The target is the ribosomal subunit interface protein of a Parcubacteria group bacterium, or possibly one domain of it: MNINIYTKNISLDEPLKIFIEDKIGSLSKFIKGDAVSANVEIGKPSKHHRSGMIFRAEVNLKIGGQILRAESTDLDLRVAITEVKNELQRQIKKFKEKYADLSRKTKK

The starting design is a 68-residue minibinder: QNRPVYNYDSMSDSEYVRSFRGFKRIRRSGDESLLDQIKDPRIRSLVEFALRVFADDEELLLLDDDDQ

Predicted structure:
């Protein structure tokens, strides 16, 4: 999986980079092929914090000619990233269930 | 490559059925080059997606993973 990380109003340190690559990369156990990429956008709306530091994470996961998108916000950036990963996994599971349903309908 | 990018939620029920038929044909044959026979780019894209996400098959129902 090719993972591209973009930041807004934050810096990307090595522990955070490893965390992102581990969390988002874990989705690759459900996805085969070399044509898979993830664009990870993380950051905060401004350098000047007005009330609580709300971090935003967004991932665009491209698989073949399809794109899955998820976003989340949290006071903890790592929590936001984890929520995005869980949502992308849920979208993959939902698609698989659609095909399983079709398989049951067409077995006659 | 100016290939459109789709989201599967935008596909109609008939597109899902057509893509499922193409997916089964390719998976049974093991020949991904059959993707070139799918002329409709929306259907071809969805078949390609399905081939990626069902990679290590066999159990289509096996997606509740324990990676909590």
């Amino acid at each position: 999986m090719n993972i591209n990380i973009y930041t807004k109003n934050i810096s990307l340190d090595e522990p955070l980079k490893i965390f992102i690559e581990d969390k988002i990369g874990s989705l690759s156990k459900f996805i085969k092929g070399d044509a898979v990429s993830a664009n990870v956008e993380i950051g905060k709306p401004s350098k000047h914090h007005r009330s609580g530091m709300i971090f935003r994470a967004e991932v665009n996961l491209k698989i073949g000619g399809q794109i899955l998108r998820a976003e989340s916000t949290d006071l903890d950036l790592r929590v936001a990233i984890t929520e995005v990963k869980n949502e992308l996994q849920r979208q993959i599971k939902k698609f698989k269930e659609k095909y399983a349903d079709l398989s049951r309908k067409t077995k006659k | 490559q100016n290939r459109p990018v789709y989201n599967y939620d935008s596909m109609s029920d008939s597109e899902y059925v057509r893509s499922f038929r193409g997916f089964k044909r390719i998976r049974r044959s093991g020949d991904e080059s059959l993707l070139d026979q799918i002329k409709d780019p929306r259907i071809r894209s969805l078949v390609e997606f399905a081939l990626r996400v069902f990679a290590d098959d066999e159990e289509l129902l096996l997606l509740d993973d324990d990676d909590q």

The site spans a target helix bearing Phe95, Tyr99 and Leu102, a strand-turn-strand segment from Ile63 to Leu68, and a loop carrying Lys32. The binder sets its first and third helices against this surface and runs its N-terminal loop along the strand. Every structure and outcome here is computed, and no binding has been measured. Each mutant is compared with the parent, meaning the best design so far.

The first mutant has lysine in place of Phe20, whose ring reaches from the binder's first helix to the target's Tyr99, Leu102 and Ser103. Predicted binding drops sharply. The mutant has no reliable placement on the target, plausibly because a flexible, charged side chain cannot cover this largely nonpolar patch as a ring does.

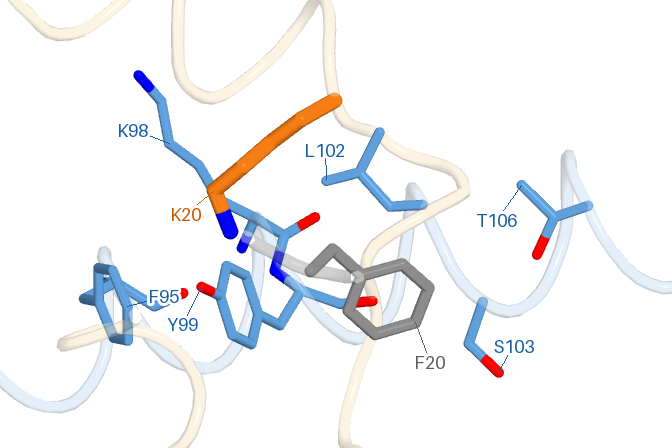
Lysine (orange) in place of Phe20 (gray), with target residues in blue, including Tyr99, Leu102 and Ser103. The close-ups each come from a single predicted structure, whose polar contacts are dashed; the text counts only contacts that most of the models share.

Next come aspartate in place of Tyr16 and glutamate in place of Leu61. Tyr16, on the first helix, rests against the target's Phe95 and Lys98, while Leu61, on the fourth, makes no consistent contact. Computed affinity falls far below the parent's, and the model cannot settle on a complex. Lost aromatic packing is a reasonable suspect, but the two replacements cannot be judged separately.

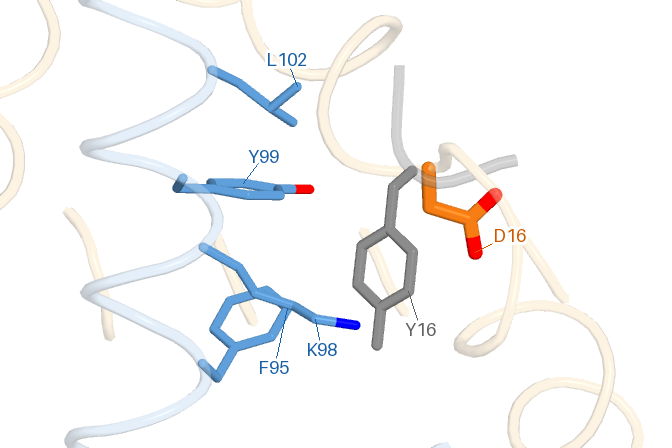
Aspartate in place of Tyr16, with the target's Phe95, Lys98, Tyr99 and Leu102.

Another pair puts asparagine in place of Ser19 and leucine in place of Phe49. Ser19, on the first helix, hydrogen-bonds to target Tyr99, and Phe49, on the third, sits among the target's Ile63, Gln66, Leu68 and Phe95. Together they are predicted to impair binding severely. No dependable pose emerges. Leucine may underfill the pocket, asparagine may disturb the hydrogen bond, or both.

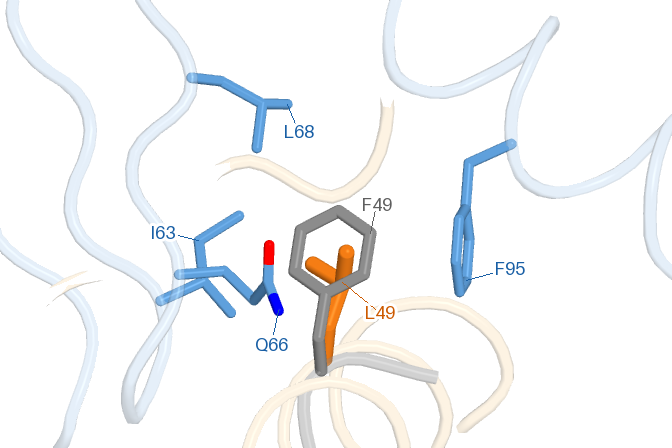
Leucine in place of Phe49, with the target's Ile63, Gln66, Leu68 and Phe95.

Consider tryptophan in place of Arg52, a third-helix residue that leans on target Ile63 and shares a backbone hydrogen bond with target Lys32. It hurts modelled binding. Tryptophan keeps both interactions and also reaches the target's Gly33, Ala35 and Gly64, while binder Ser45 stops packing against target Gly65. The bulky ring may nudge the helix out of position, so touching more residues need not mean fitting better.

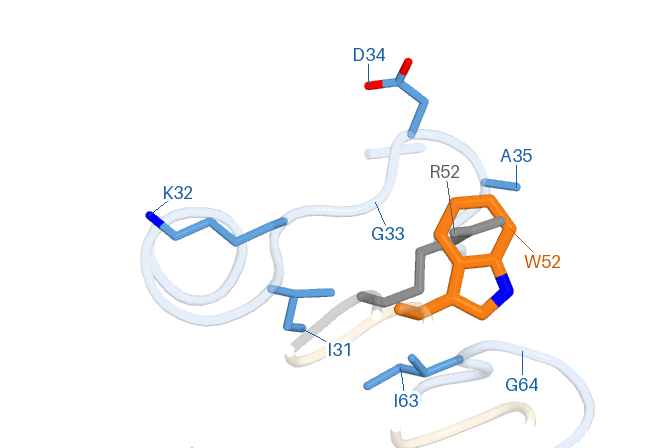
Tryptophan in place of Arg52, with the target's Lys32, Gly33, Ala35, Ile63 and Gly64.

Tyrosine in place of Phe49 adds a hydroxyl to the ring lying among the target's Ile63, Gln66, Leu68 and Phe95. Should it be adopted, the target is expected to be held more weakly. The ring keeps the same neighbors, so the contacts offer no explanation, though burying a polar group in a mostly hydrophobic pocket could be costly.

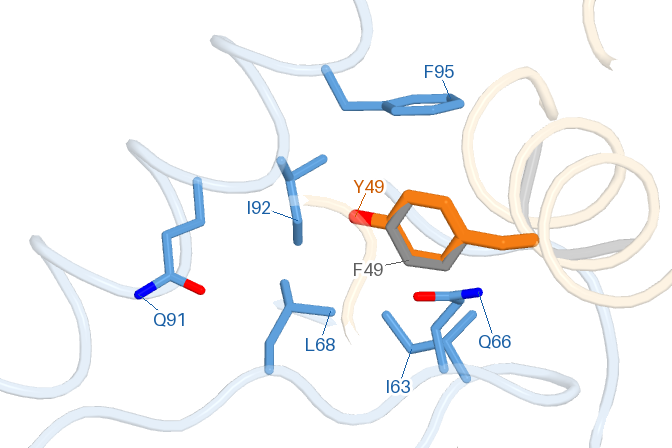
Tyrosine in place of Phe49, with the target's Ile63, Gln66, Leu68 and Phe95.

In the N-terminal loop, glutamate goes in place of Tyr8. The tyrosine lies against the target's Leu68, Gln91 and Phe95 and hydrogen-bonds to the Gln91 backbone, while its own backbone bonds to target Gln66. Predicted binding rises, and this mutant becomes the parent. Glu8 trades those contacts for a salt bridge with target Arg90, and the pose shifts. Binder Asp56 now pairs with target Lys32 and binder Glu58 meets target Lys96, although binder Arg27 also approaches the like-charged Lys32. The gain may owe as much to this new seating as to the bridge itself.

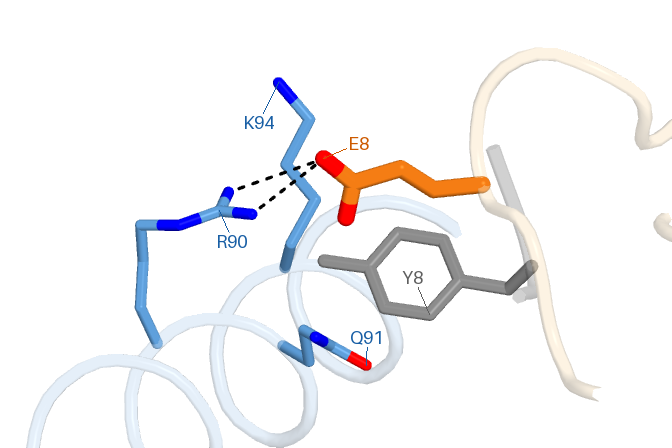
Glutamate in place of Tyr8, with the target's Arg90, Gln91 and Lys94.

The same loop next takes alanine in place of Val5, which now touches Ile67 and Arg69 on the target strand. In silico, affinity is on par with the parent's, and valine stays. Alanine retains only the Arg69 contact, suggesting that this side chain's packing against Ile67 contributes little.

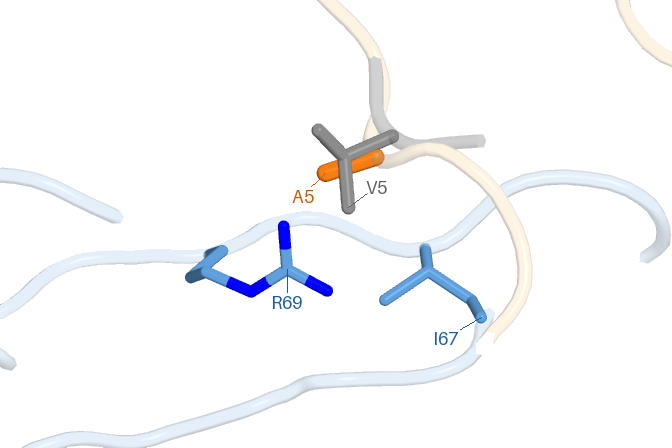
Alanine in place of Val5, with the target's Ile67 and Arg69.

On the third helix, histidine goes in place of Leu46, a neighbor of target Gln66. By the prediction, this probably impairs binding. Histidine contacts target Phe95 instead, and binder Phe20 loses a backbone hydrogen bond to target Tyr99. A polar ring may be a poor match for the edge of this hydrophobic patch.

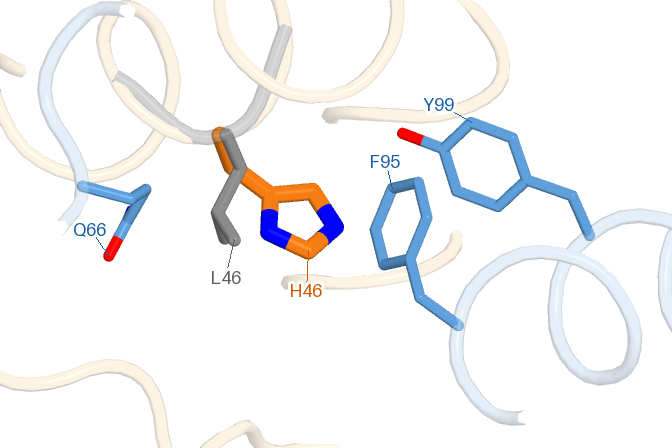
Histidine in place of Leu46, with the target's Gln66, Phe95 and Tyr99.

Now take threonine in place of Arg52, which still touches target Ile63 and bonds to the backbone of target Lys32. It leaves computed binding essentially unchanged and is not carried forward. Threonine preserves both interactions. Read alongside the tryptophan mutant, this suggests that the position can do without arginine's length and charge but has trouble accommodating a broad ring.

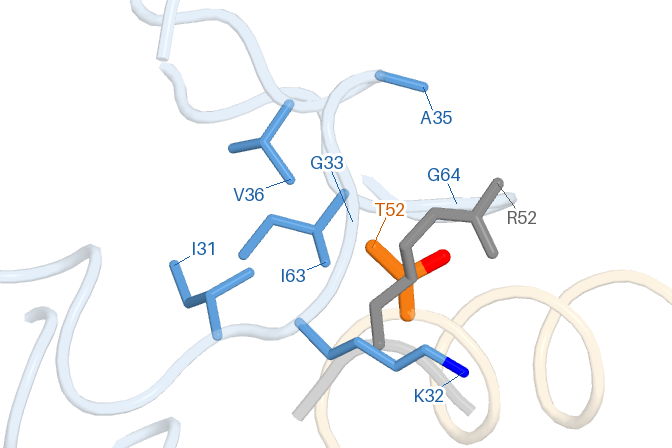
Threonine in place of Arg52, with the target's Lys32, Ile63 and Gly64.

Arginine in place of Val17 alters a first-helix residue that rests on target Leu102. With this replacement, the target is expected to be held about equally tightly, so the parent stands. Arginine touches the same leucine, perhaps using the nonpolar stem of its side chain while the charge stays in water.

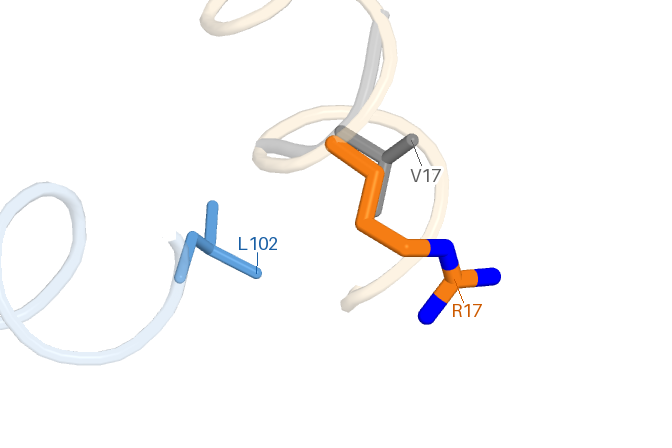
Arginine in place of Val17, with the target's Leu102.

Phenylalanine in place of Tyr6 removes a hydroxyl from a loop residue that contacts target Phe95 and pairs its backbone with that of target Ile67. Modelled binding drops. Both interactions survive, the ring adds target Leu68, and binder Asp9 gains a salt bridge to target Lys94. The hydroxyl seems to matter, but these contacts do not show why.

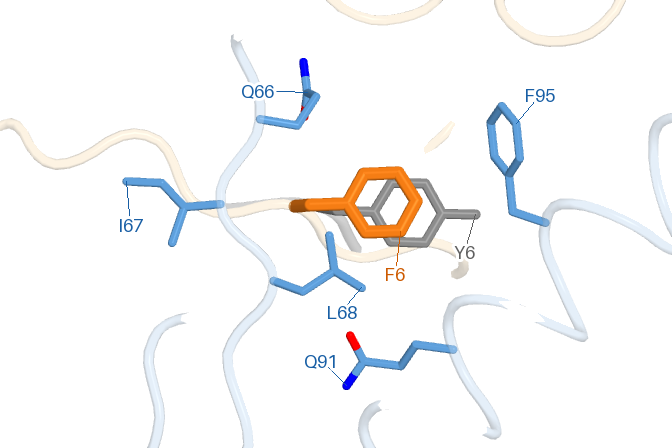
Phenylalanine in place of Tyr6, with the target's Ile67, Leu68 and Phe95.

The next mutant has alanine in place of both Ser19 and Ser45. Ser19 hydrogen-bonds to target Tyr99, while Ser45, on the third helix, touches target Gly65 and hydrogen-bonds to target Gln66. Computed affinity declines relative to the parent. Ala19 has no lasting contact, Ala45 only grazes Gln66, and binder Phe20 and Ala50 each lose an interaction with Tyr99. A looser hold around that tyrosine is a possible cause, though neither replacement is tested alone.

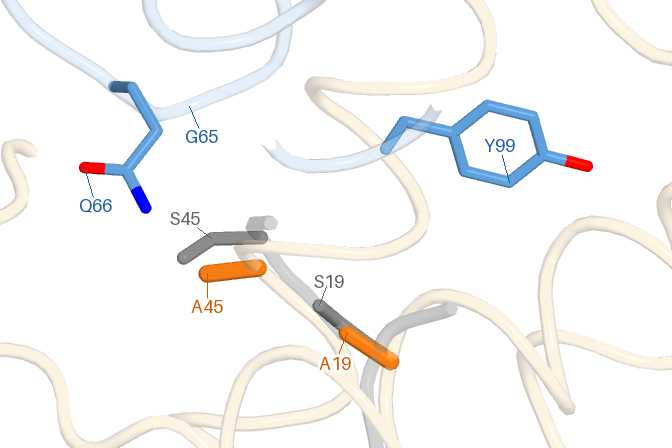
Alanine in place of Ser19 and Ser45, with the target's Gly65, Gln66 and Tyr99.

Proline in place of Arg3 arrives together with aspartate in place of Glu58. Arg3, in the N-terminal loop, just brushes target Ile67, whereas Glu58, on the fourth helix, lies against target Lys96 and forms a salt bridge with it. The pair is predicted to make little difference to binding, and the parent is retained. Proline settles against the target's Lys62, Gln66 and Ile67, while the shorter aspartate loses Lys96. A gain and a loss may cancel, or both may be minor.

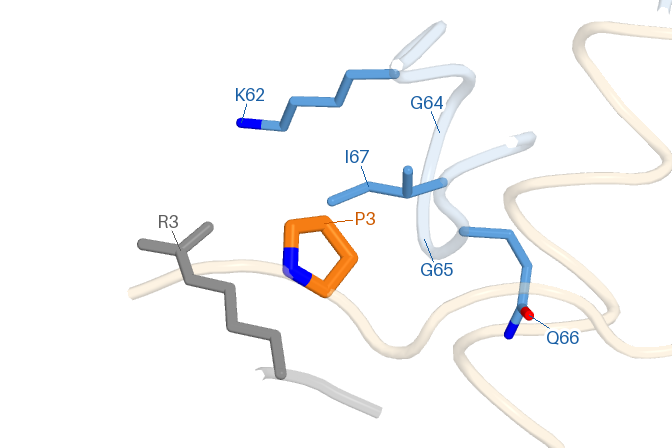
Proline in place of Arg3, with the target's Lys62, Gln66 and Ile67.

Let's turn to proline in place of Arg3 combined with glycine in place of Ser45. In the parent, Arg3 skims target Ile67, and Ser45 meets target Gly65 and hydrogen-bonds to target Gln66. The combination helps predicted binding, and both replacements join Glu8 in the new parent. Pro3 nestles against the target's Lys62, Gly65, Gln66 and Ile67, while Gly45 makes only faint contact with Gly65 and Gln66. Proline may stiffen the loop as glycine makes room at the target's turn, but the credit belongs to the pair.

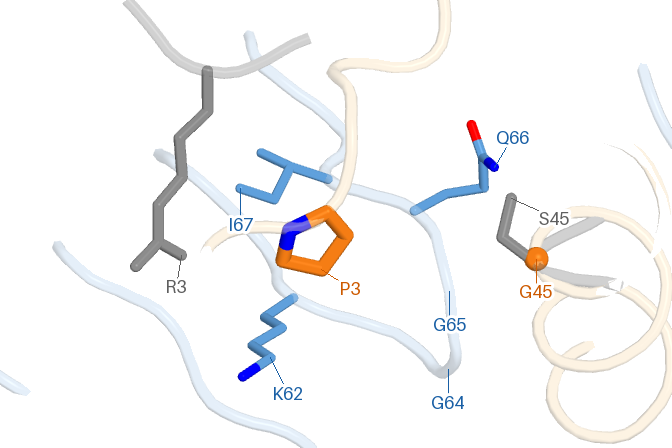
Proline in place of Arg3 and glycine in place of Ser45, with the target's Lys62, Gly65, Gln66 and Ile67.

Back on the first helix, asparagine goes in place of Phe23, whose only target partner is Tyr99. Were it adopted, the predicted hold on the target would be far weaker. The binder can no longer be placed with confidence. A small amide presumably cannot substitute for packing between two aromatic rings.

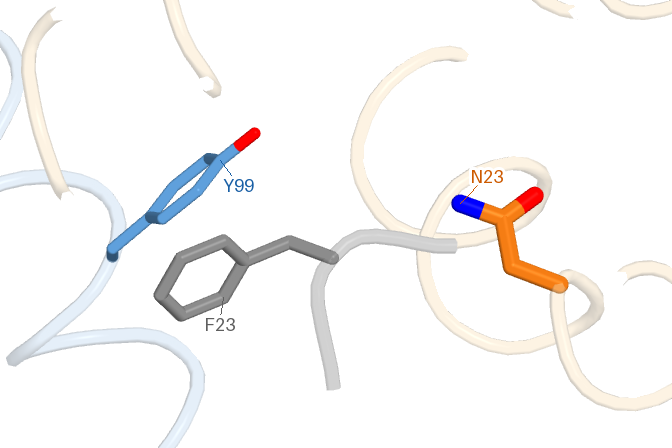
Asparagine in place of Phe23, with the target's Tyr99.

Valine in place of Pro4 changes a loop residue whose backbone hydrogen-bonds to that of target Ile67. Predicted binding drops. Valine keeps the bond and adds another to the backbone of target Gly65, but binder Val5 slips off Ile67. Proline's rigidity may help hold the loop in a shape that suits the strand.

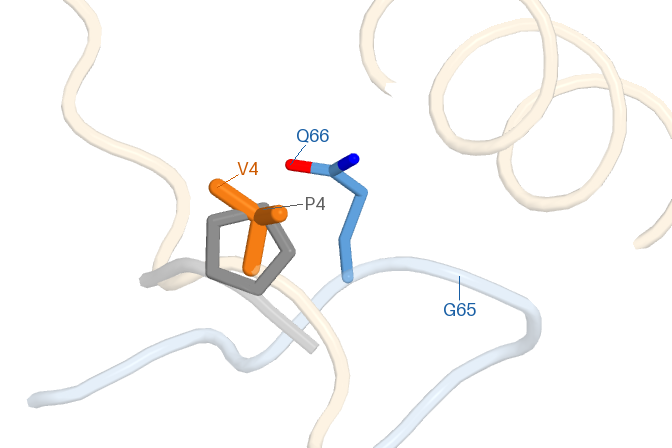
Valine in place of Pro4, with the target's Gly65 and Gln66.

The best design overall carries proline in place of Arg3, glutamate in place of Tyr8 and glycine in place of Ser45. Its interface is modelled with confidence, and it is predicted to bind far better than the starting design.

Its sequence is: QNPPVYNEDSMSDSEYVRSFRGFKRIRRSGDESLLDQIKDPRIRGLVEFALRVFADDEELLLLDDDDQ

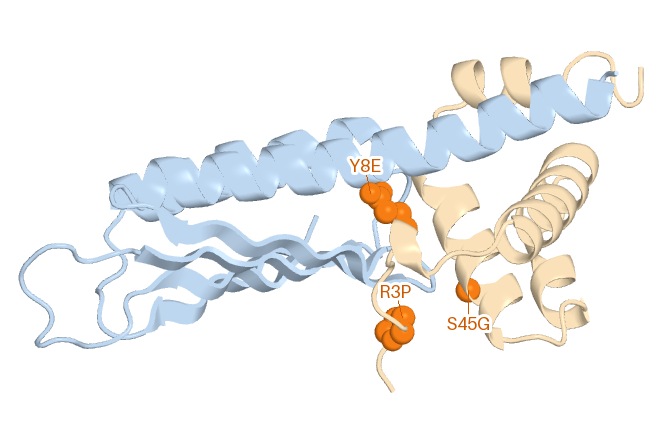
The final complex, with the target in pale blue, the binder in pale orange and the changed positions Pro3, Glu8 and Gly45 as orange spheres.

Against this target, the predictions favor aromatic cover for the helix bearing Phe95, Tyr99 and Leu102. The clearest cases are binder Phe20 and Phe23, with Tyr16 implicated less directly. Binder position 49 appears best served by phenylalanine, which spans the target's Ile63, Leu68 and Phe95, and Ser19 supplies a hydrogen bond to target Tyr99 that seems worth preserving.

Around that core, they favor a binder loop that pairs its backbone with target Ile67, keeping proline at position 4 and tyrosine at 6, along with the combination of Pro3 and Gly45. They also favor acidic residues facing the target's basic rim, above all Glu8 opposite Arg90, with further modelled salt bridges to the target's Lys32, Lys96 and Lys107. The binder tolerates alanine at 5, arginine at 17 and threonine at 52. What the predictions discourage is a charged or polar side chain in place of a core phenylalanine, histidine at 46, tryptophan at 52, and alanine at both 19 and 45.